# Editing a minibinder against a Nocardia conjugative element protein

The target is an integrative and conjugative element protein (TIGR02256 family) from Nocardia.

Target sequence: MTYRINNTAIETIAKTAQQSRDGLETGGILLGIDHSGDVLITSAGTPGPNARRASHSFHRDLDHANQLSTLAWHTDGSQWIGEWHTHPSQDLRPSELDLTSYLRHVHDPELRLDRFIAIIVGLTAQQNVRMQTWIVTRTHVRSASLLISEADPH

Starting binder sequence: MRKYKYKQYSIVVVDNGKYFFMRFKDEIGDAHNIFAVRIKGLKEMSDEEKDKIIRKNIKEIVKELEELR

A model of the two together, with the target as the first chain:
Amino acid sequence: MTYRINNTAIETIAKTAQQSRDGLETGGILLGIDHSGDVLITSAGTPGPNARRASHSFHRDLDHANQLSTLAWHTDGSQWIGEWHTHPSQDLRPSELDLTSYLRHVHDPELRLDRFIAIIVGLTAQQNVRMQTWIVTRTHVRSASLLISEADPH
Amino acid sequence: MRKYKYKQYSIVVVDNGKYFFMRFKDEIGDAHNIFAVRIKGLKEMSDEEKDKIIRKNIKEIVKELEELR
Repeated sequence: MTYRINNTAIETIAKTAQQSRDGLETGGILLGIDHSGDVLITSAGTPGPNARRASHSFHRDLDHANQLSTLAWHTDGSQWIGEWHTHPSQDLRPSELDLTSYLRHVHDPELRLDRFIAIIVGLTAQQNVRMQTWIVTRTHVRSASLLISEADPH
Repeated sequence: MRKYKYKQYSIVVVDNGKYFFMRFKDEIGDAHNIFAVRIKGLKEMSDEEKDKIIRKNIKEIVKELEELR
């Protein structure tokens, strides 16, 4: 089983995180393709105008996320497979609230997800962007290596 | 794609013309980190200049990772 991410998705995460200058969490959805246990994250969403951002929580703009999901499906069949958000603390482990939300997603029969991918993001002292990836199943949560794809589909 | 080793880390670097995307695999521990490092003028740099900057950033990033432990 491999987990890969396109350059475009990493760049969206990095730019969005670097533009968040108010000390509040930012984030978005992850869109991708799960092909027989090989997962490719094809794009990352921006937060949208109605996202609810706080210093230690992030709640996505649902209409914005739905629009991004619809576009991704029509573009390349990508589906909602996870989410990303920033932690100002540089502790890139999911919080208890994060884990509760992720578990709700993998147990939601309408989503039909075997796994939910979380990317937790922080800014370093040098303003670089650091990312850790977490895989959530119905039975466990683990950190995972995310491979960087050199080629975007376009 | 460029590959590096430093201390316990295996590092893969992807250059997209604006950033170095750097994946650090901790061969002893469990944590895997991706860093996005924005580099001004990256498209104009030689391979030798890029290698020098990458190695400098690897040392600085590993120092930061050690401080987080």

All structures and outcomes here are computed predictions rather than experimental measurements.

## The binder's fourth strand and its surroundings

The first step changes binder Ala31, which grazes target Gln132, to Ile. On this prediction, the edit would make binding much weaker. No reliable pose emerges, so the contacts offer no explanation.

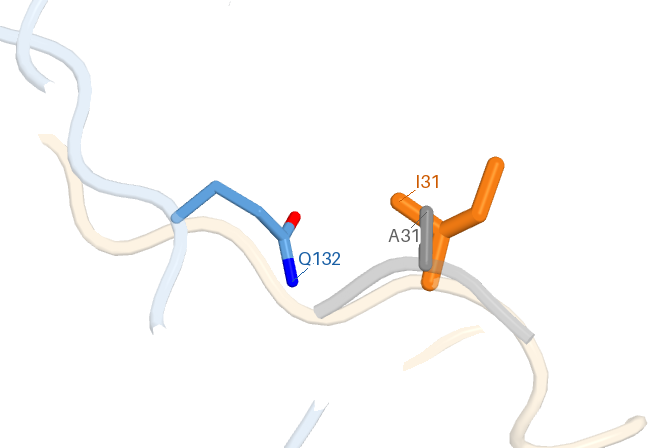
Ala31 to Ile near target Gln132, with the old side chain gray, the new one orange and target residues blue. Only one of the repeated predictions is pictured each time, with dashes for its possible hydrogen bonds; the text follows the consensus of the predictions, so the two can differ.

Next come Val14 to Asn and Glu60 to Tyr. The valine rests on target Ile148 and Glu150, while the glutamate brushes target Gln126. The predicted call is sharply reduced binding, with no dependable placement. Losing a hydrophobic contact may matter, but either edit could be responsible.

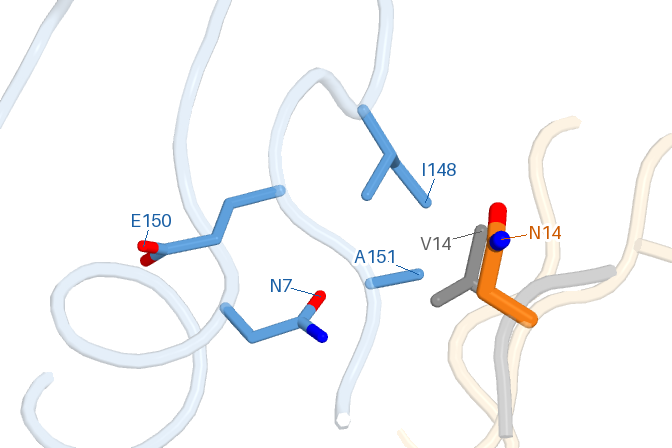
Val14 to Asn, with target Asn7, Ile148, Glu150 and Ala151.

Binder Asn33, hydrogen-bonded to target Arg130 and Gln132, becomes Asp. Predicted affinity turns out far higher, and this becomes the current lead. Asp33 keeps the bond to Gln132 and forms a salt bridge with Arg130, while binder Leu68 reaches target Gln90. The likely benefit is a complementary charge with almost no change in shape.

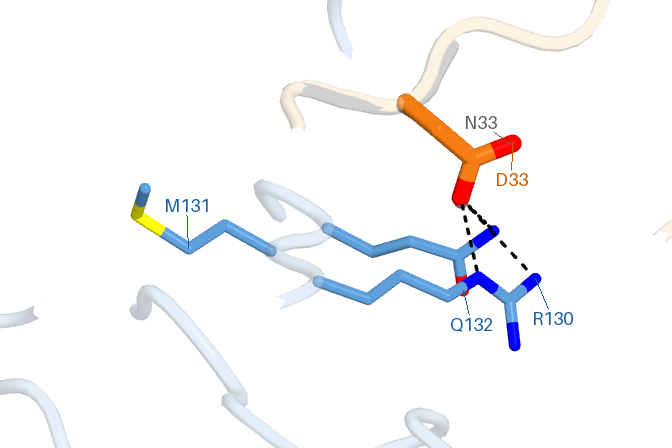
Asn33 to Asp, with target Arg130, Met131 and Gln132.

## The target's Ala144 to Ile148 loop and neighboring strands

Arg23 to Phe comes with His32 to Tyr. The arginine hydrogen-bonds to target Ser145 and the Leu146 backbone and lies against Leu147; the histidine also touches Ser145. Per the model, the pair probably impairs recognition severely. The complex is too uncertain to interpret.

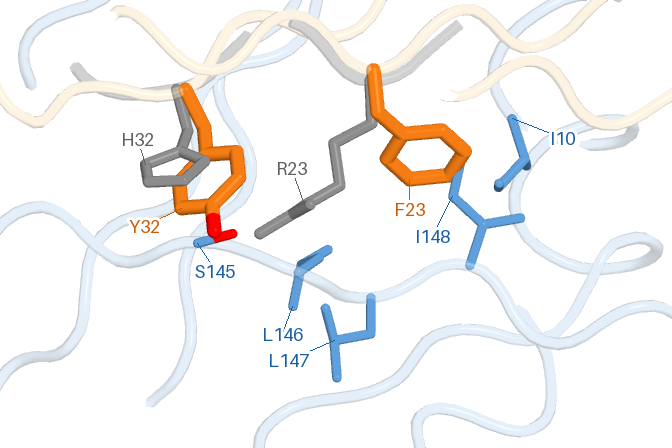
Arg23 to Phe and His32 to Tyr, overlaid on the earlier pose beside target Ile10 and Ser145 through Ile148.

The next step pairs Arg23 to Phe with Met45 to Leu, at a position without lasting target contact. Introducing them greatly lowers predicted affinity. Phe23 meets target Ile10, Leu146 and Ile148, but binder Ile34 loses its packing against target Met131 and Ile148. The ring may be disturbing its neighbor in this background.

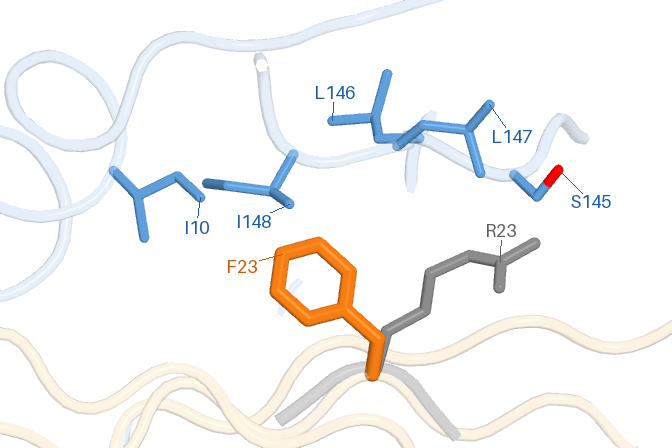
Arg23 to Phe, with target Ile10 and Ser145 through Ile148.

Ala31 to Ile now accompanies Phe35 to Ile. The alanine has no persistent partner in the current lead, and the phenylalanine covers target Thr124 and Arg130. With both edits, the modelled binder appears to bind far less tightly, and it has no credible pose to explain why.

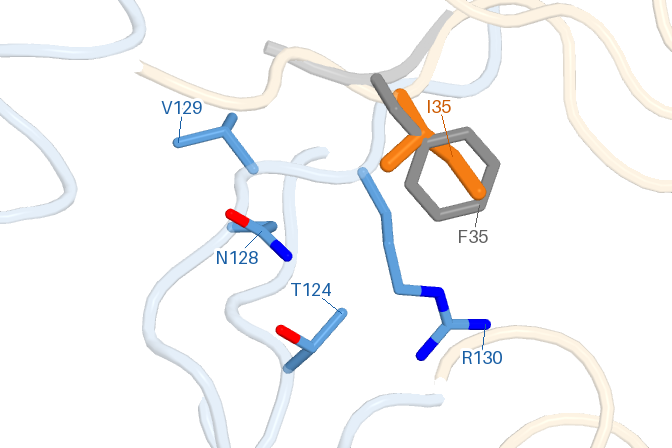
Phe35 to Ile, with target Thr124, Asn128, Val129 and Arg130.

Arg23 to Phe, His32 to Tyr and Phe35 to Ile together alter contacts with both the target's Ser145 region and its Thr124 and Arg130 patch. On this prediction, binding would be much weaker. Phe23 again finds the hydrophobic patch, Tyr32 spans target Ala144 and Ser145, and Ile35 retains only Arg130. Binder Ile34 again loses target Ile148, so the new packing may come at the expense of the old.

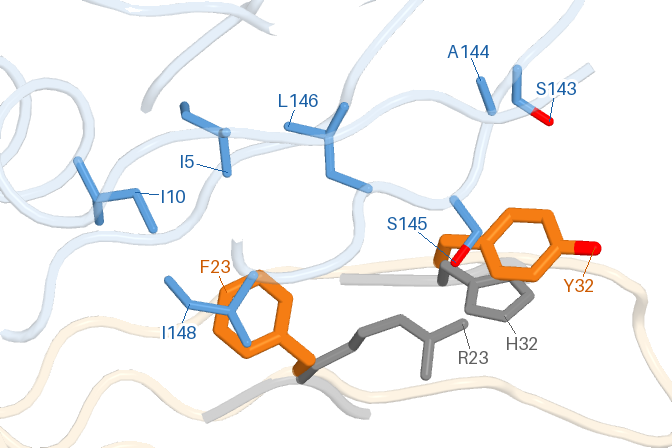
Arg23 to Phe and His32 to Tyr, with target Ile10, Ala144, Ser145, Leu146 and Ile148.

Arg23 to Phe and Phe35 to Ile are then tried with His32 left against target Ser145. The predicted call is a large loss of binding, without a trustworthy pose. The loss evidently does not require the tyrosine.

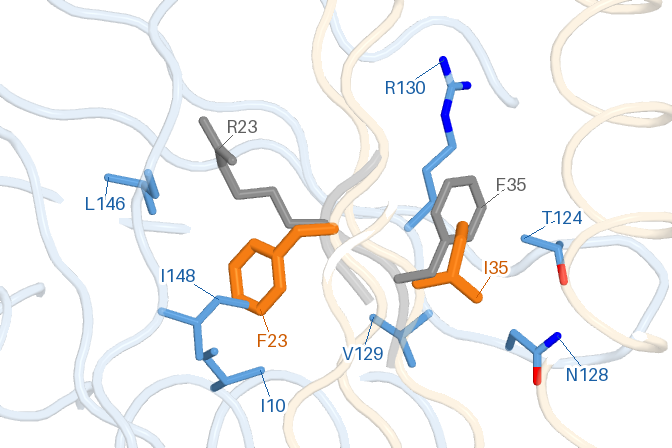
Arg23 to Phe and Phe35 to Ile, overlaid on the earlier pose near target Thr124, Arg130, Leu146 and Ile148.

## Around target Arg130 and the target helix

Phe35 to Glu replaces the ring on target Thr124 and Arg130, and Leu68 to Ile alters the contact with target Gln90. Computed affinity turns out lower. Glu35 hydrogen-bonds to target Asn128, and both it and binder Glu64 form salt bridges with Arg130. Binder Asp33, however, loses its salt bridge and hydrogen bond, suggesting that the acids compete for one arginine.

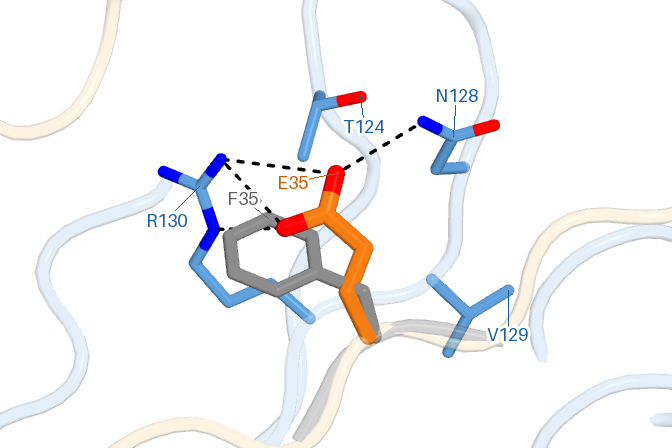
Phe35 to Glu, with target Thr124, Asn128 and Arg130.

Asp33 to Phe replaces the partner of target Arg130 and Gln132, while Glu64 to Asp shortens a side chain touching target Thr124. Per the model, recognition probably suffers badly. The pose is unresolved, though a ring could not keep the salt bridge.

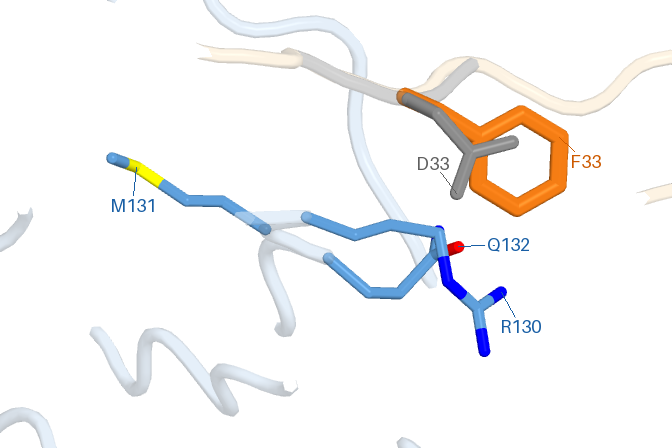
Asp33 to Phe, with target Arg130, Met131 and Gln132.

Tyr19 to Ala, Phe21 to Ile and Asp33 to Gln follow. On the target helix, the tyrosine touches Glu11, Ala14 and Gln18, and the phenylalanine Asn7, Ile10 and Glu11; the aspartate holds target Arg130. Introducing all three lowers expected affinity steeply and leaves no reliable placement. Lost aromatic surface and lost charge could both contribute.

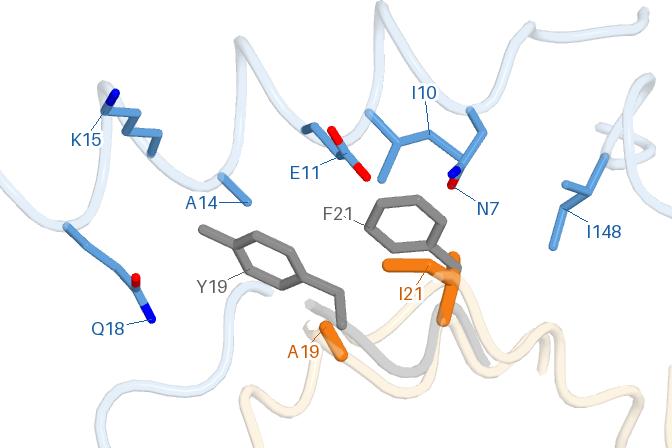
Tyr19 to Ala and Phe21 to Ile, with target Asn7, Ile10, Glu11, Ala14 and Gln18.

Asp33 to Thr and Glu64 to Ser change the partners of target Arg130, Gln132 and Thr124. With these, the binder appears to bind much less tightly in the model. Thr33 only skims target Met131 and Gln132, Ser64 makes no lasting contact, and binder Phe35 leaves Thr124. These small neutral groups probably lack the necessary charge or reach.

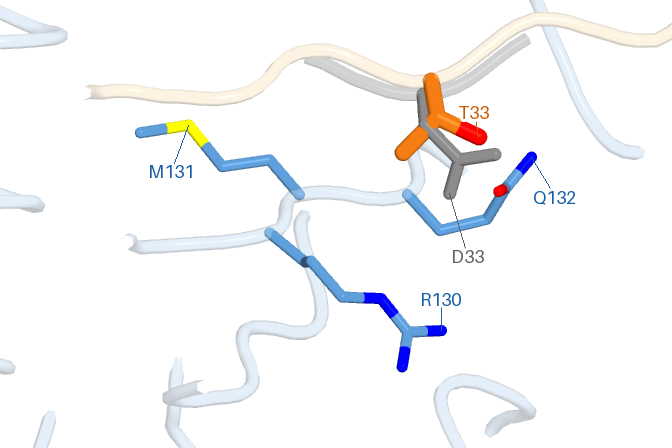
Asp33 to Thr, with target Arg130, Met131 and Gln132.

Asn16 to Tyr, Ile34 to His and Ala36 to Trp come next. The asparagine hydrogen-bonds to target Glu11. The other two pair backbone to backbone with target Met131 and Val129, respectively, and the isoleucine adds hydrophobic packing. On this prediction, binding would be far weaker. The backbone bonds survive and Trp36 reaches target Ala14, but the pose shifts, and binder Lys18 and Tyr19 lose contacts with the target helix. Added bulk plausibly displaces the binder.

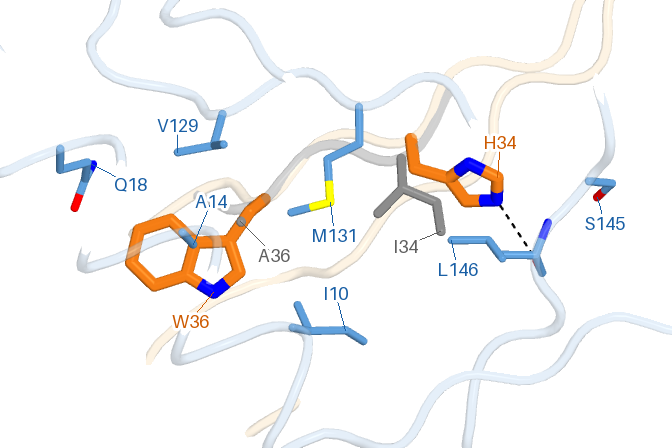
Ile34 to His and Ala36 to Trp, with target Ala14, Val129, Met131 and Leu146.

## The flanks of the binder's sheet

Lys18 to Thr replaces a salt-bridge partner of target Glu11, and Arg23 to Phe replaces the hydrogen-bond donor to target Ser145 and Leu146. The predicted call is enhanced binding, and both edits join Asp33 in the current lead. Phe23 lies along target Leu146, Leu147 and Ile148. Thr18 hardly reaches Glu11, but binder Asn16 gains a hydrogen bond to target Asn7, and binder Tyr19 picks up target Lys15. Releasing the salt bridge may let the sheet accommodate the ring, although Thr18 is never tested alone.

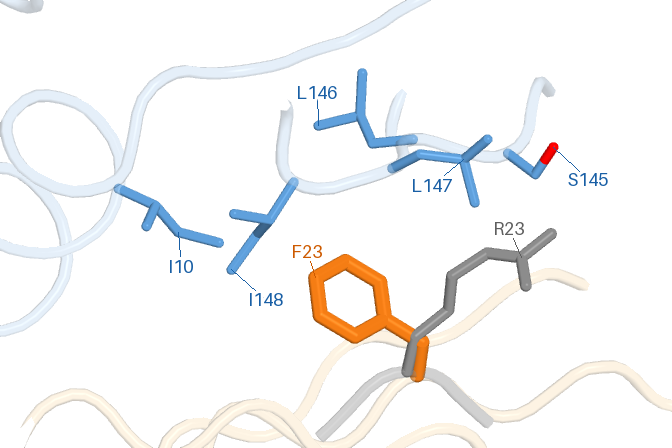
Arg23 to Phe, with target Ile10 and Ser145 through Ile148.

Binder Met1, which has no stable target contact in the current lead, becomes Phe. Predicted affinity turns out essentially unchanged, so Met1 stays. The ring reaches target Ile148, perhaps adding little because other binder residues already cover it.

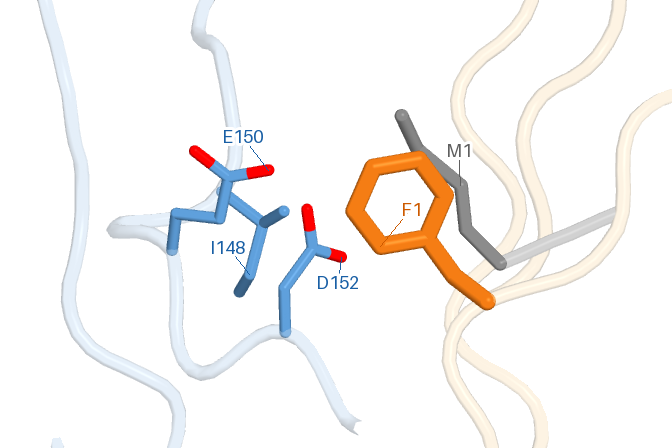
Met1 to Phe, with target Ile148, Glu150 and Asp152.

Tyr19 to Arg, Asp33 to Ala and Phe35 to Leu alter the ring lying along the target helix and two partners of target Arg130. Per the model, they probably impair recognition greatly. No convincing pose remains; the missing salt bridge is one suspect among several.

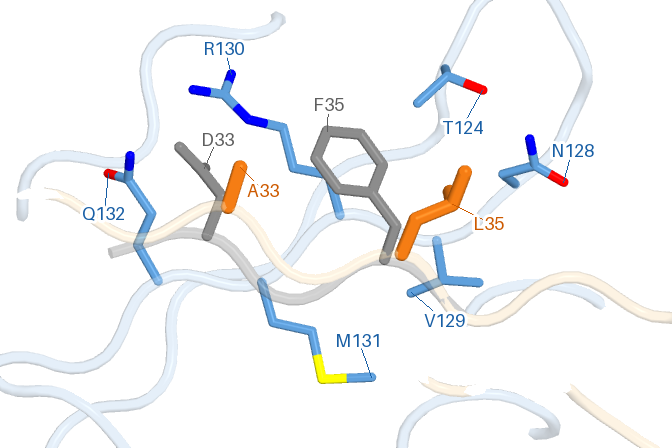
Asp33 to Ala and Phe35 to Leu, overlaid on the earlier pose near target Thr124, Arg130 and Gln132.

His32 to Tyr and Phe35 to Ile return, with Glu67 to Lys. The histidine touches target Ala144 and Ser145, the phenylalanine touches target Thr124 and Arg130, and the glutamate has no consistent partner. Introducing these edits raises predicted affinity, and all three are kept. Tyr32 holds the same partners, Ile35 sits against target Asn128 and Arg130, and Lys67 stays unengaged. Binder Glu64 gains a hydrogen bond to the target's Ala125 backbone, and binder Leu65 meets Arg130. The binder helix may therefore sit better, though no single edit can take the credit.

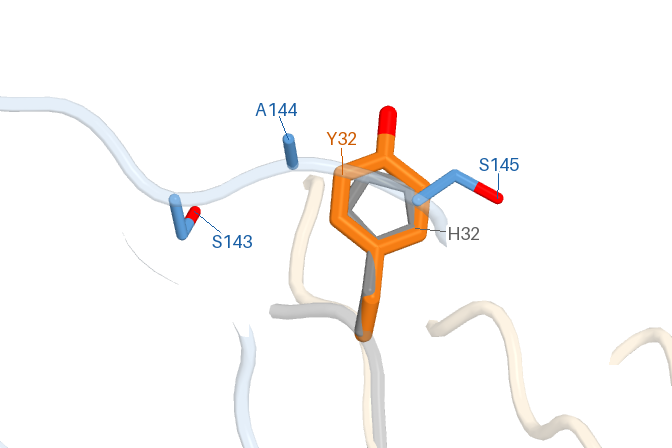
His32 to Tyr, with target Ser143, Ala144 and Ser145.

## The interface as a whole

The best design carries Lys18 to Thr, Arg23 to Phe, His32 to Tyr, Asn33 to Asp, Phe35 to Ile and Glu67 to Lys. Its interface is confidently modelled, and its predicted binding is far stronger than at the start.

Final sequence: MRKYKYKQYSIVVVDNGTYFFMFFKDEIGDAYDIIAVRIKGLKEMSDEEKDKIIRKNIKEIVKELEKLR

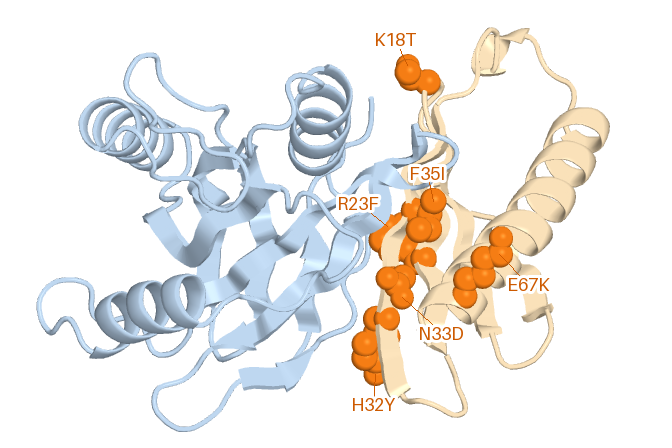
The final complex, with the target pale blue, the binder pale orange and side chains that differ from the start as orange spheres.

The predictions favor a binder strand that pairs with target Val129 and Met131 through a small Ala36 and a hydrophobic Ile34. The clearest preference is for Asp at binder position 33, a short acid engaging target Arg130 and Gln132. Every lead also keeps the aromatic Tyr19 and Phe21 against the target helix, and Val14 against target Ile148.

Other preferences depend on context. Binder Phe23 and Tyr32 can cover the target loop, with Ile35 beside target Arg130, yet this trio fares very poorly without Thr18 and Lys67, so the set is best kept together. Although the evidence mostly comes from combined edits, the predictions argue against replacing Asp33, adding a competing acid at binder position 35, putting Ile at 31, removing the rings at 19 and 21, or crowding the paired strand with rings at 34 and 36.